The starting design is a nanobody (VHH) whose three CDR loops rest against helices and adjoining loops of its target, a bacterial helix-turn-helix transcriptional regulator (possibly just one domain of it). Nothing here has been assayed: all structures and effects on binding are model predictions.

Target sequence: MNDPQIEQKLIQVGQRLKALRKAKGYTNYEQFAYEHNIGRAQYGRYEKGSDLRLSSLFKVLQAMDISPEEFFREGFEEIGKNDK

Starting nanobody: QVQLQESGGGLVAAGGSLRLSCAASGNIFNIIFMGWYRQAPGKERELVASITSSGSTHYADSVKGRFTISRDNAKNTVYLAMASLKPEDTAVYYCAALDLSLVGVSDFGGSAYHYWGQGTQVTVSS

Structure prediction before any mutation:
């Protein structure tokens, strides 16, 4: 099922993952994935907004040393509200 | 708006030590990553060290074992302790901060970091 609001939030997740990776000093997403035992092609798809399992997201956030609260603190408030 | 103010730069002999400070002020709620970058004349700006709000650190290979990044969350201040300094460490050192709420909104030029200090000069003499 393709809900455009949800798809846009998945893109936003991927953009945040990319920003965090670059902020940690990894200009190459494959190097980041390799060093943290994450599938390289799989991780590349996450940064592009592909859907992912919650366990996969938690594994990536552990590699970033970022809590889920910090990761989702702002920018996702529309999730869980009635859309008018 | 977030403001970053560096201090602690200067001239030091090779083998010496310096400690840089970066105080963050303003709307800092969403500032999760902070880091130190440096830029020598004619070179691209490079990451030296970064630190998360939880205290997790990352270092460039060229400074591992010599530099230590730390933060004082009560003062919203990040430090870079530099030891065993070498002439090749000579550069302008910049403090930088990432605001996750701005990702995808104002990423002109592809930079991950949104806020930058004015820079502080570190000069290591032989």
């Amino acid at each position: 099922m393709n809900d455009p609001q949800i798809e846009q939030k998945l893109i936003q997740v991927g953009q945040r993952l990319k920003a965090l990776r670059k902020a940690k000093g990894y200009t190459n997403y494959e190097q980041f994935a390799y060093e943290h035992n994450i599938g390289r092609a799989q991780y590349g798809r996450y940064e592009k907004g592909s859907d992912l399992r919650l366990s996969s997201l938690f594994k990536v956030l552990q590699a970033m040393d970022i809590s889920p609260e910090e990761f989702f603190r702002e920018g996702f408030e529309e999730i869980g509200k009635n859309d008018k | 708006q977030v403001q970053l103010q560096e201090s602690g730069g200067g001239l030091v002999a090779a083998g010496g030590s310096l400690r840089l400070s970066c105080a963050a002020s303003g709307n800092i709620f969403n500032i999760i990553f902070m880091g130190w970058y440096r830029q020598a004349p004619g070179k691209e700006r490079e990451l030296v060290a970064s630190i998360t709000s939880s205290g997790s650190t990352h270092y460039a290979d060229s400074v591992k074992g010599r530099f230590t990044i730390s933060r004082d969350n009560a003062k919203n201040t990040v430090y870079l302790a530099m030891a065993s300094l070498k002439p090749e460490d000579t550069a302008v050192y910049y403090c930088a901060a990432l605001d996750l709420s701005l990702v995808g909104v104002s990423d002109f030029g592809g930079s991950a970091y949104h806020y930058w200090g004015q820079g502080t000069q570190v000069t290591v003499s032989s």

Residues are numbered sequentially along each chain, not by an antibody scheme. In the binder's CDR1, Phe29 and Asn30 meet target Arg73 and Glu74, while Ile32 and Phe33 cover a nonpolar patch around target Leu20 and Ile66. CDR2 forms hydrogen bonds with target Asp65, Glu70 and the backbone of Lys24. CDR3 lies along the target helix that carries Arg16, Ala19, Leu20 and Ala23. Every mutation is in the binder, and each variant is compared with the baseline, the best design so far.

Q: Binder Leu100, in CDR3, leans on target Arg16 and Leu20, and its backbone hydrogen-bonds to Arg16. What does L100T do?

A: The mutation is computed to be unfavorable, so leucine stays. Threonine keeps the backbone bond but loses the packing, and binder Val103 parts from target Gln15. The shorter, more polar side chain probably cannot cover the same nonpolar surface.

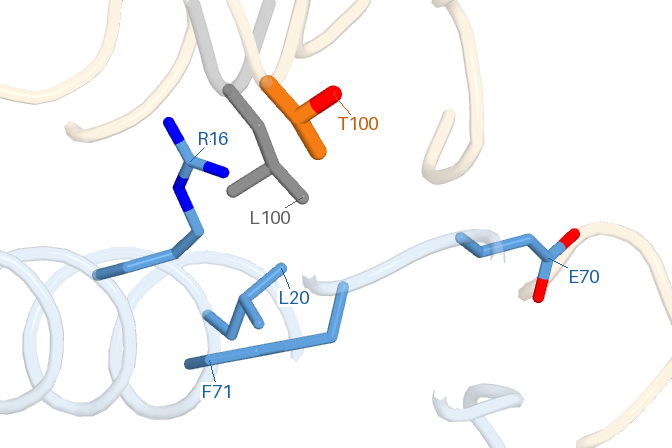
L100T near target Arg16, Leu20, Glu70 and Phe71, with the old side chain gray, the new one orange and target residues blue. Only one of the repeated predictions is pictured each time, with dashes for its possible hydrogen bonds; the discussion ignores those that don't recur across predictions.

Q: Binder Ile32 contacts target Ile66 and Glu70, and Thr52 in CDR2 sits against target Asp65. How do I32H and T52E fare together?

A: This pair is computed to be strongly unfavorable and is dropped. Neither new residue can be placed reliably against the target. Histidine may suit the nonpolar patch poorly, and glutamate may be repelled by Asp65, but the two effects cannot be separated.

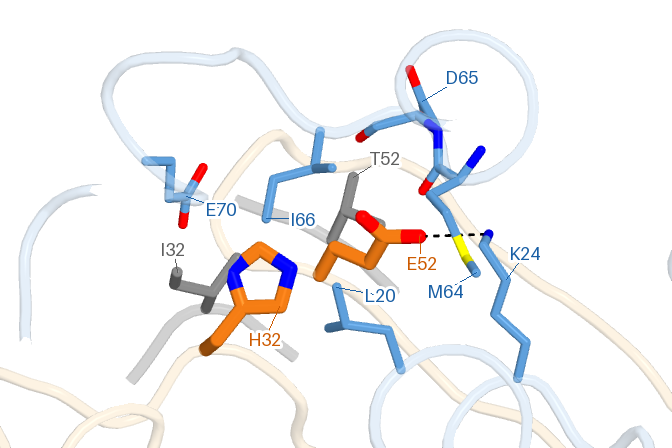
I32H and T52E, with target residues including Asp65, Ile66 and Glu70.

Q: Ser111, in CDR3, has no lasting contact with the target. What follows from S111T?

A: It is computed to be favorable, and Thr111 enters the baseline. The new residue only grazes target Lys22, which hardly explains the gain. Its branched side chain might help steady the loop.

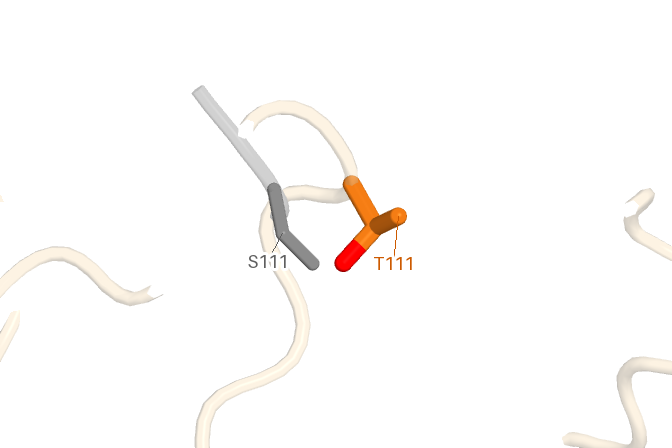
S111T, with no target residue near enough to draw.

Q: In CDR1, Ile32 touches target Ile66 and Glu70, while Phe33 lies against target Leu20, Ala23 and Lys24. What is the effect of I32V with F33I?

A: Together they are computed to be favorable, and both are carried forward. Val32 keeps the contact with Ile66 but not Glu70, Ile33 retains the partners of the phenylalanine, and binder Leu98 gains packing against target Ala19 and Leu20. Smaller hydrophobic side chains may let CDR3 settle closer to the helix, though neither mutation can be credited alone.

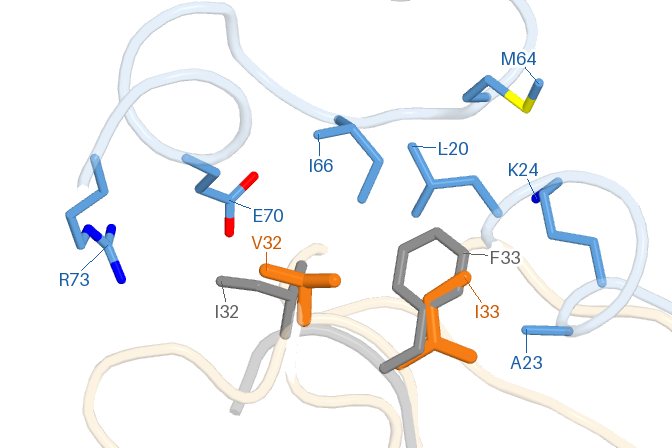
I32V and F33I, with target residues including Leu20, Ala23, Lys24, Ile66 and Glu70.

Q: Binder Ile33 now rests on target Leu20, Ala23 and Lys24. What happens with I33S?

A: The change is computed to be unfavorable, leaving isoleucine in place. Serine merely brushes Ala23, and binder Thr52 loses its packing with target Asp65. This position seems to need enough hydrophobic bulk to reach Leu20.

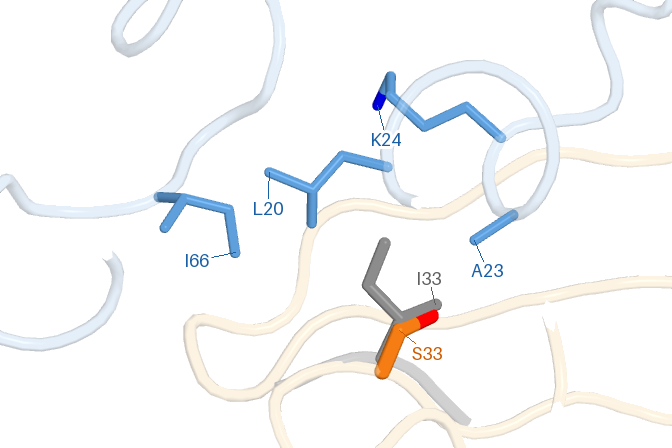
I33S beside target Leu20, Ala23, Lys24 and Ile66.

Q: Val105, in CDR3, makes no consistent contact with the target. How does V105L compare with the baseline?

A: It is computed to be neutral and is not adopted. Leucine finds no steady partner either, so its extra carbon presumably has nothing to bury against.

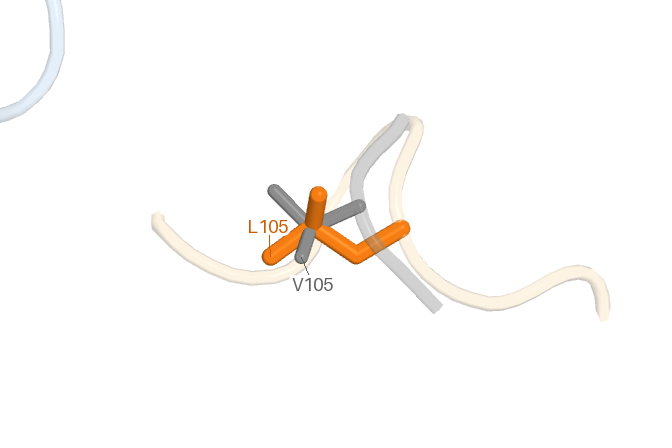
V105L, with no target residue within drawing range.

Q: Binder Phe29 lies against target Arg73 and hydrogen-bonds to it through the backbone. What does F29W change?

A: The computed effect is negligible, and Phe29 remains. Tryptophan makes the same contacts, while binder Ser50 loses a hydrogen bond to the backbone of target Ala23. Either aromatic side chain appears adequate beside the arginine.

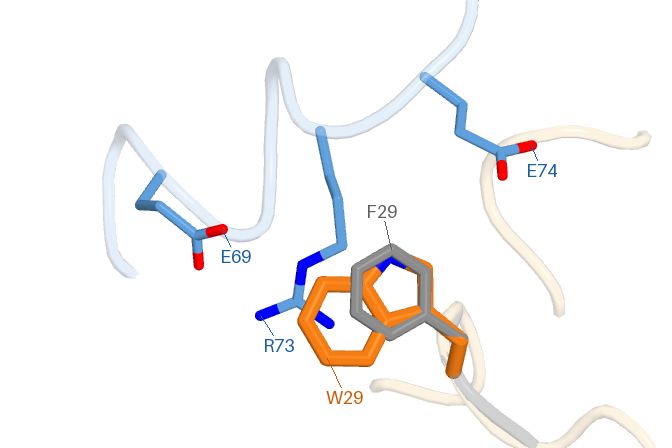
F29W with target Glu69, Arg73 and Glu74.

Q: Ser50, in CDR2, hydrogen-bonds to the backbone of target Ala23. How does S50D turn out?

A: Aspartate here is computed to be strongly unfavorable, and the baseline stands. It trades that bond for a salt bridge with target Lys24, and binder Ser56 gains a hydrogen bond to target Asp65. However, binder Thr52 loses its packing with Asp65, as does binder His58 with target Lys24 and Gly25. The salt bridge probably cannot repay the cost of partly burying a charge and disturbing its neighbors.

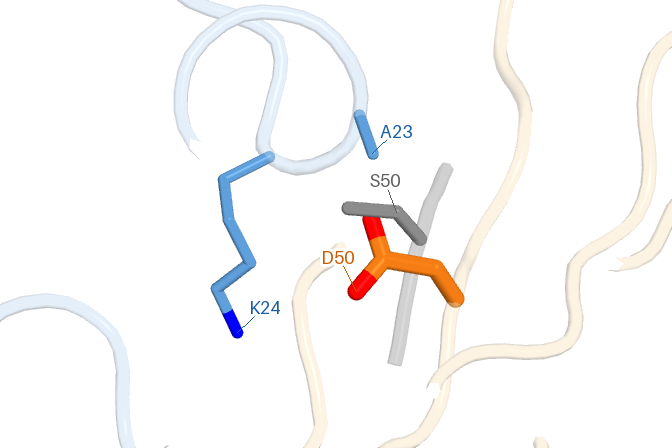
S50D next to target Ala23 and Lys24.

Q: Ser54, also in CDR2, forms a hydrogen bond with target Asp65. What comes of S54G?

A: The variant is computed to be favorable and becomes the baseline. Glycine makes only glancing contact with Asp65. Binder Ser50 shifts its hydrogen bond from the backbone of target Ala23 to that of Lys24 and settles against that lysine, which binder Ile33 releases. Glycine's flexibility may let CDR2 sit more comfortably, outweighing the lost bond.

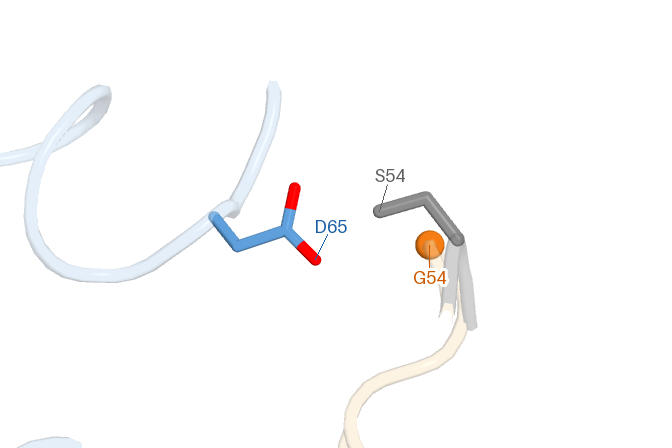
S54G beside target Asp65.

Q: His58, in CDR2, hydrogen-bonds to the backbone of target Lys24 and lies across Lys24, Gly25 and Tyr26. What does H58N do?

A: This mutation is computed to be neutral, so histidine stays. Asparagine retains only the packing against Lys24, and binder Ser50 loses its own packing there. The contacts do not explain why these losses cost so little.

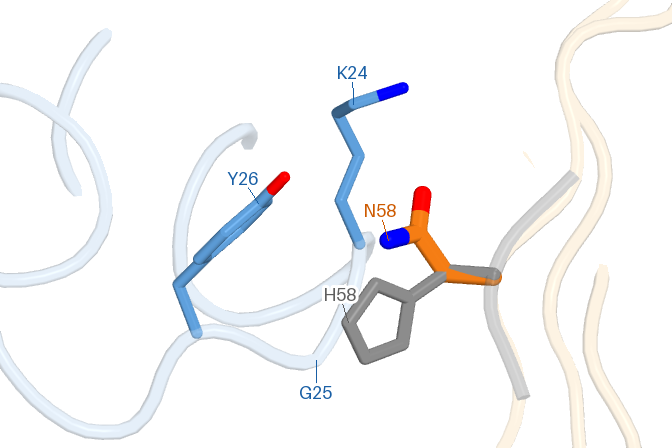
H58N with target Lys24, Gly25 and Tyr26.

Q: Binder His58 spans target Lys24 to Tyr26, and Gly110 in CDR3 just brushes target Lys22. What if H58N is combined with G110E?

A: The combination is computed to make little difference and is not kept. Asn58 and binder Ser50 shed the same contacts as before, while Glu110 hydrogen-bonds to Lys22 through its backbone. Since H58N alone is neutral, the glutamate seems to add little.

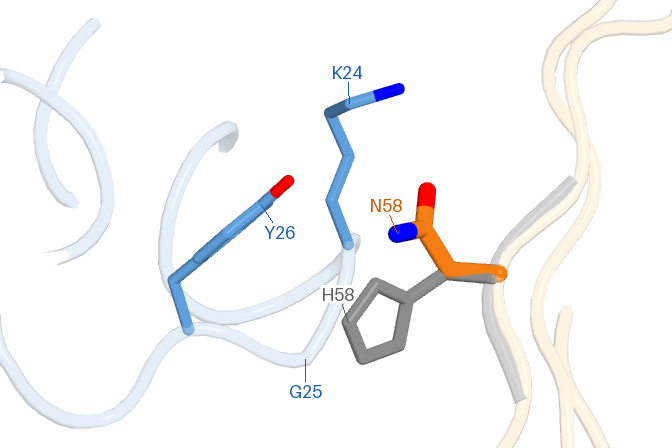
The H58N site of the double variant, with target Lys24, Gly25 and Tyr26.

Q: Neither Val105 nor Ser106 in CDR3 touches the target steadily. How does V105L with S106T fare?

A: The pair is computed to be neutral, and the baseline is unchanged. Both positions still lack a stable partner, which likely explains their tolerance. Binder Val32 picks up contact with target Glu70, without evident benefit.

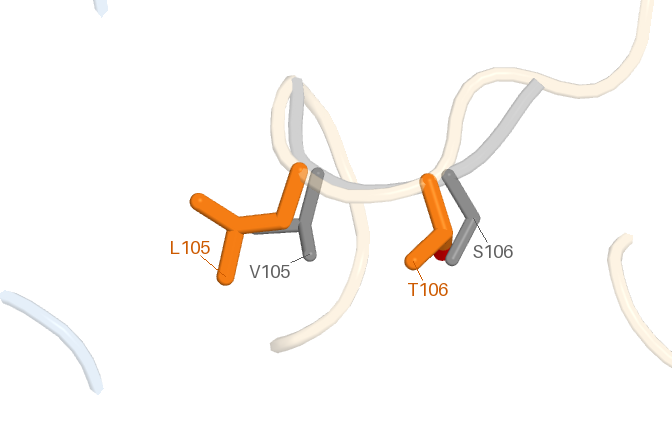
V105L and S106T, with no target residue close enough to show.

Q: Binder His58 contacts target Lys24, Gly25 and Tyr26, whereas binder Val105 has no regular partner. What results from pairing H58N with V105L?

A: No appreciable change is computed, and neither is adopted. Asn58 again touches only Lys24, binder Ser50 loses its packing there, and Leu105 stays unengaged. This matches the behavior of each mutation alone.

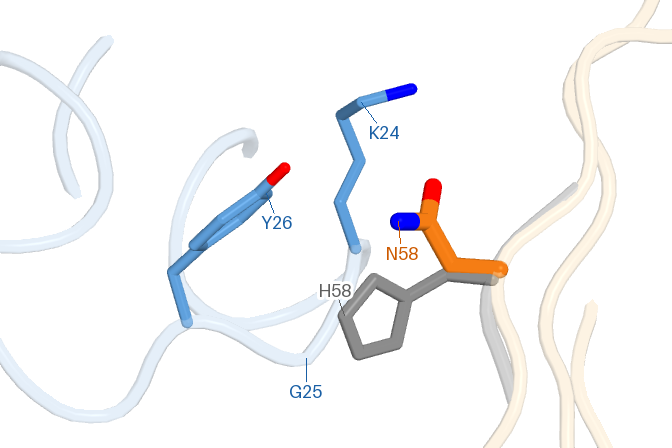
H58N in this variant, alongside target Lys24, Gly25 and Tyr26.

Q: Leu98, in CDR3, nestles against target Ala19, Leu20 and Ala23. What is the effect of L98R?

A: It is computed to be strongly unfavorable, and leucine is retained. Arginine only skims the alanines. Binder Ile33 loses target Leu20, and binder Val103 loses target Arg16 and Ala19, although binder Val32 gains target Glu70. A long, charged side chain probably fits badly on this nonpolar face and pushes its neighbors away.

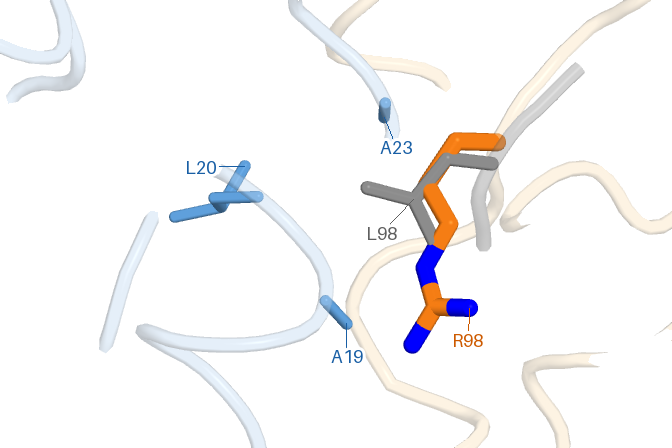
L98R with target Ala19, Leu20 and Ala23.

Q: Binder Thr52 now both touches and hydrogen-bonds to target Asp65. Binder Leu100 covers target Arg16 and Leu20, with a backbone bond to Arg16. What do T52E and L100E do together?

A: The variant is computed to be strongly unfavorable and is discarded. It has no dependable pose from which to read contacts. Glu52 would plausibly face a like charge, and Glu100 would put a charge on nonpolar surface, despite the nearby arginine. Both variants containing T52E fare badly, but neither isolates it.

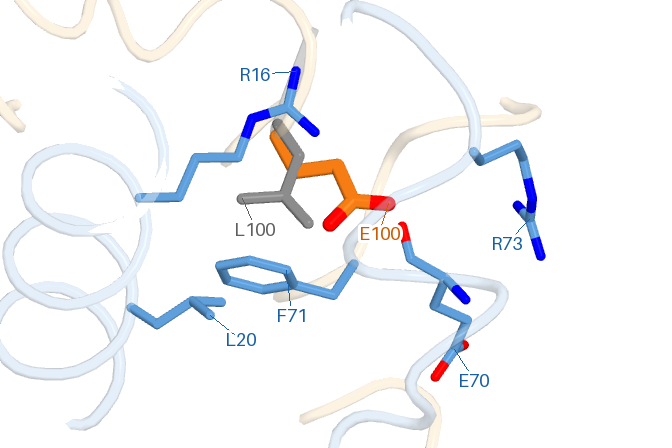
L100E laid onto the earlier design's pose, with target Arg16, Leu20, Glu70, Phe71 and Arg73.

Q: Ala112, in CDR3, sits against target Ala19, Lys22 and Ala23. How does A112G compare?

A: Removing the methyl group is computed to be neutral, and alanine stays. Glycine has no persistent target contact, while binder Val32 gains one with target Glu70. The alanine's contacts may be worth little, or the gain elsewhere may offset them.

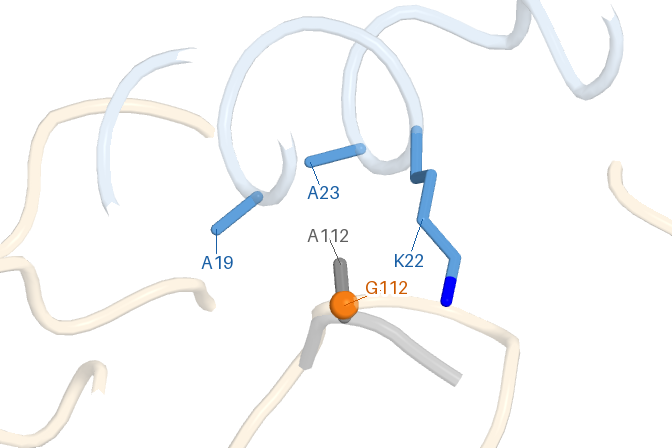
A112G near target Ala19, Lys22 and Ala23.

Q: Binder Gly110 lightly touches target Lys22. What does G110E do by itself?

A: Its computed effect is neutral, so glycine remains. Glu110 forms a backbone hydrogen bond to Lys22 but no salt bridge. That bond may simply replace one with water.

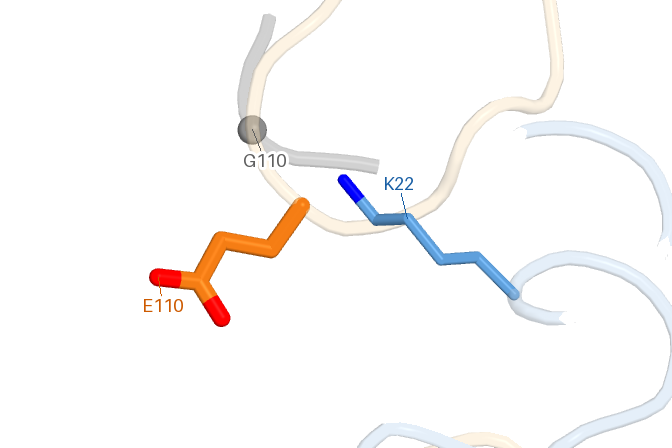
G110E beside target Lys22.

The best design overall carries I32V, F33I, S54G and S111T. It is computed to be far more favorable than the start, and its interface is predicted with confidence.

Final nanobody: QVQLQESGGGLVAAGGSLRLSCAASGNIFNIVIMGWYRQAPGKERELVASITSGGSTHYADSVKGRFTISRDNAKNTVYLAMASLKPEDTAVYYCAALDLSLVGVSDFGGTAYHYWGQGTQVTVSS

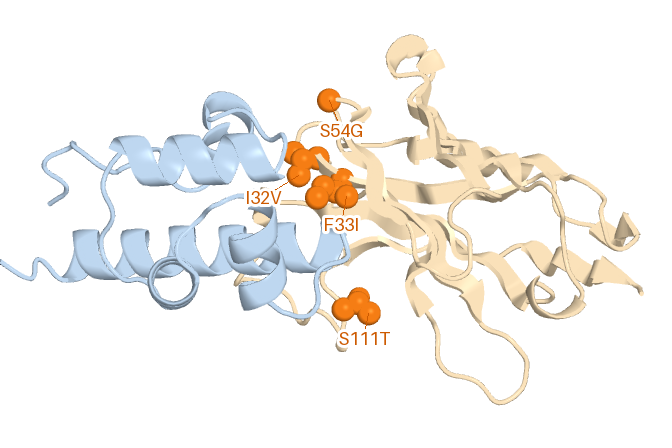
The whole final complex, with the target pale blue, the binder pale orange and side chains that differ from the start as orange spheres.

The predictions favor a binder that covers the target's Ala19, Leu20, Ala23 and Ile66 with medium-sized aliphatic side chains. That means leucine at binder positions 98 and 100, with Val32 and Ile33 as a pair and Val103 alongside. Serine at 33, threonine at 100 and especially arginine at 98 are disfavored.

Around this core, the predictions favor small, uncharged residues in CDR2: Ser50 against the backbone of target Lys24, Thr52 and Ser56 at target Asp65, Ser53 at target Glu70, and glycine at 54. Either phenylalanine or tryptophan at binder position 29 serves beside target Arg73. Binder Asn30 and Tyr113 add hydrogen bonds to target Glu74 and the Ala23 backbone, though no variant tests them. The mutations tried at binder positions 58, 105, 106, 110 and 112 matter little, whereas threonine is preferred at 111 despite scant contact.

The main thing to avoid is new charge within the closely fitted part of the interface. Every variant that introduces one at binder position 50, 52, 98 or 100, alone or with another mutation, is computed to be strongly unfavorable, even when a salt bridge forms.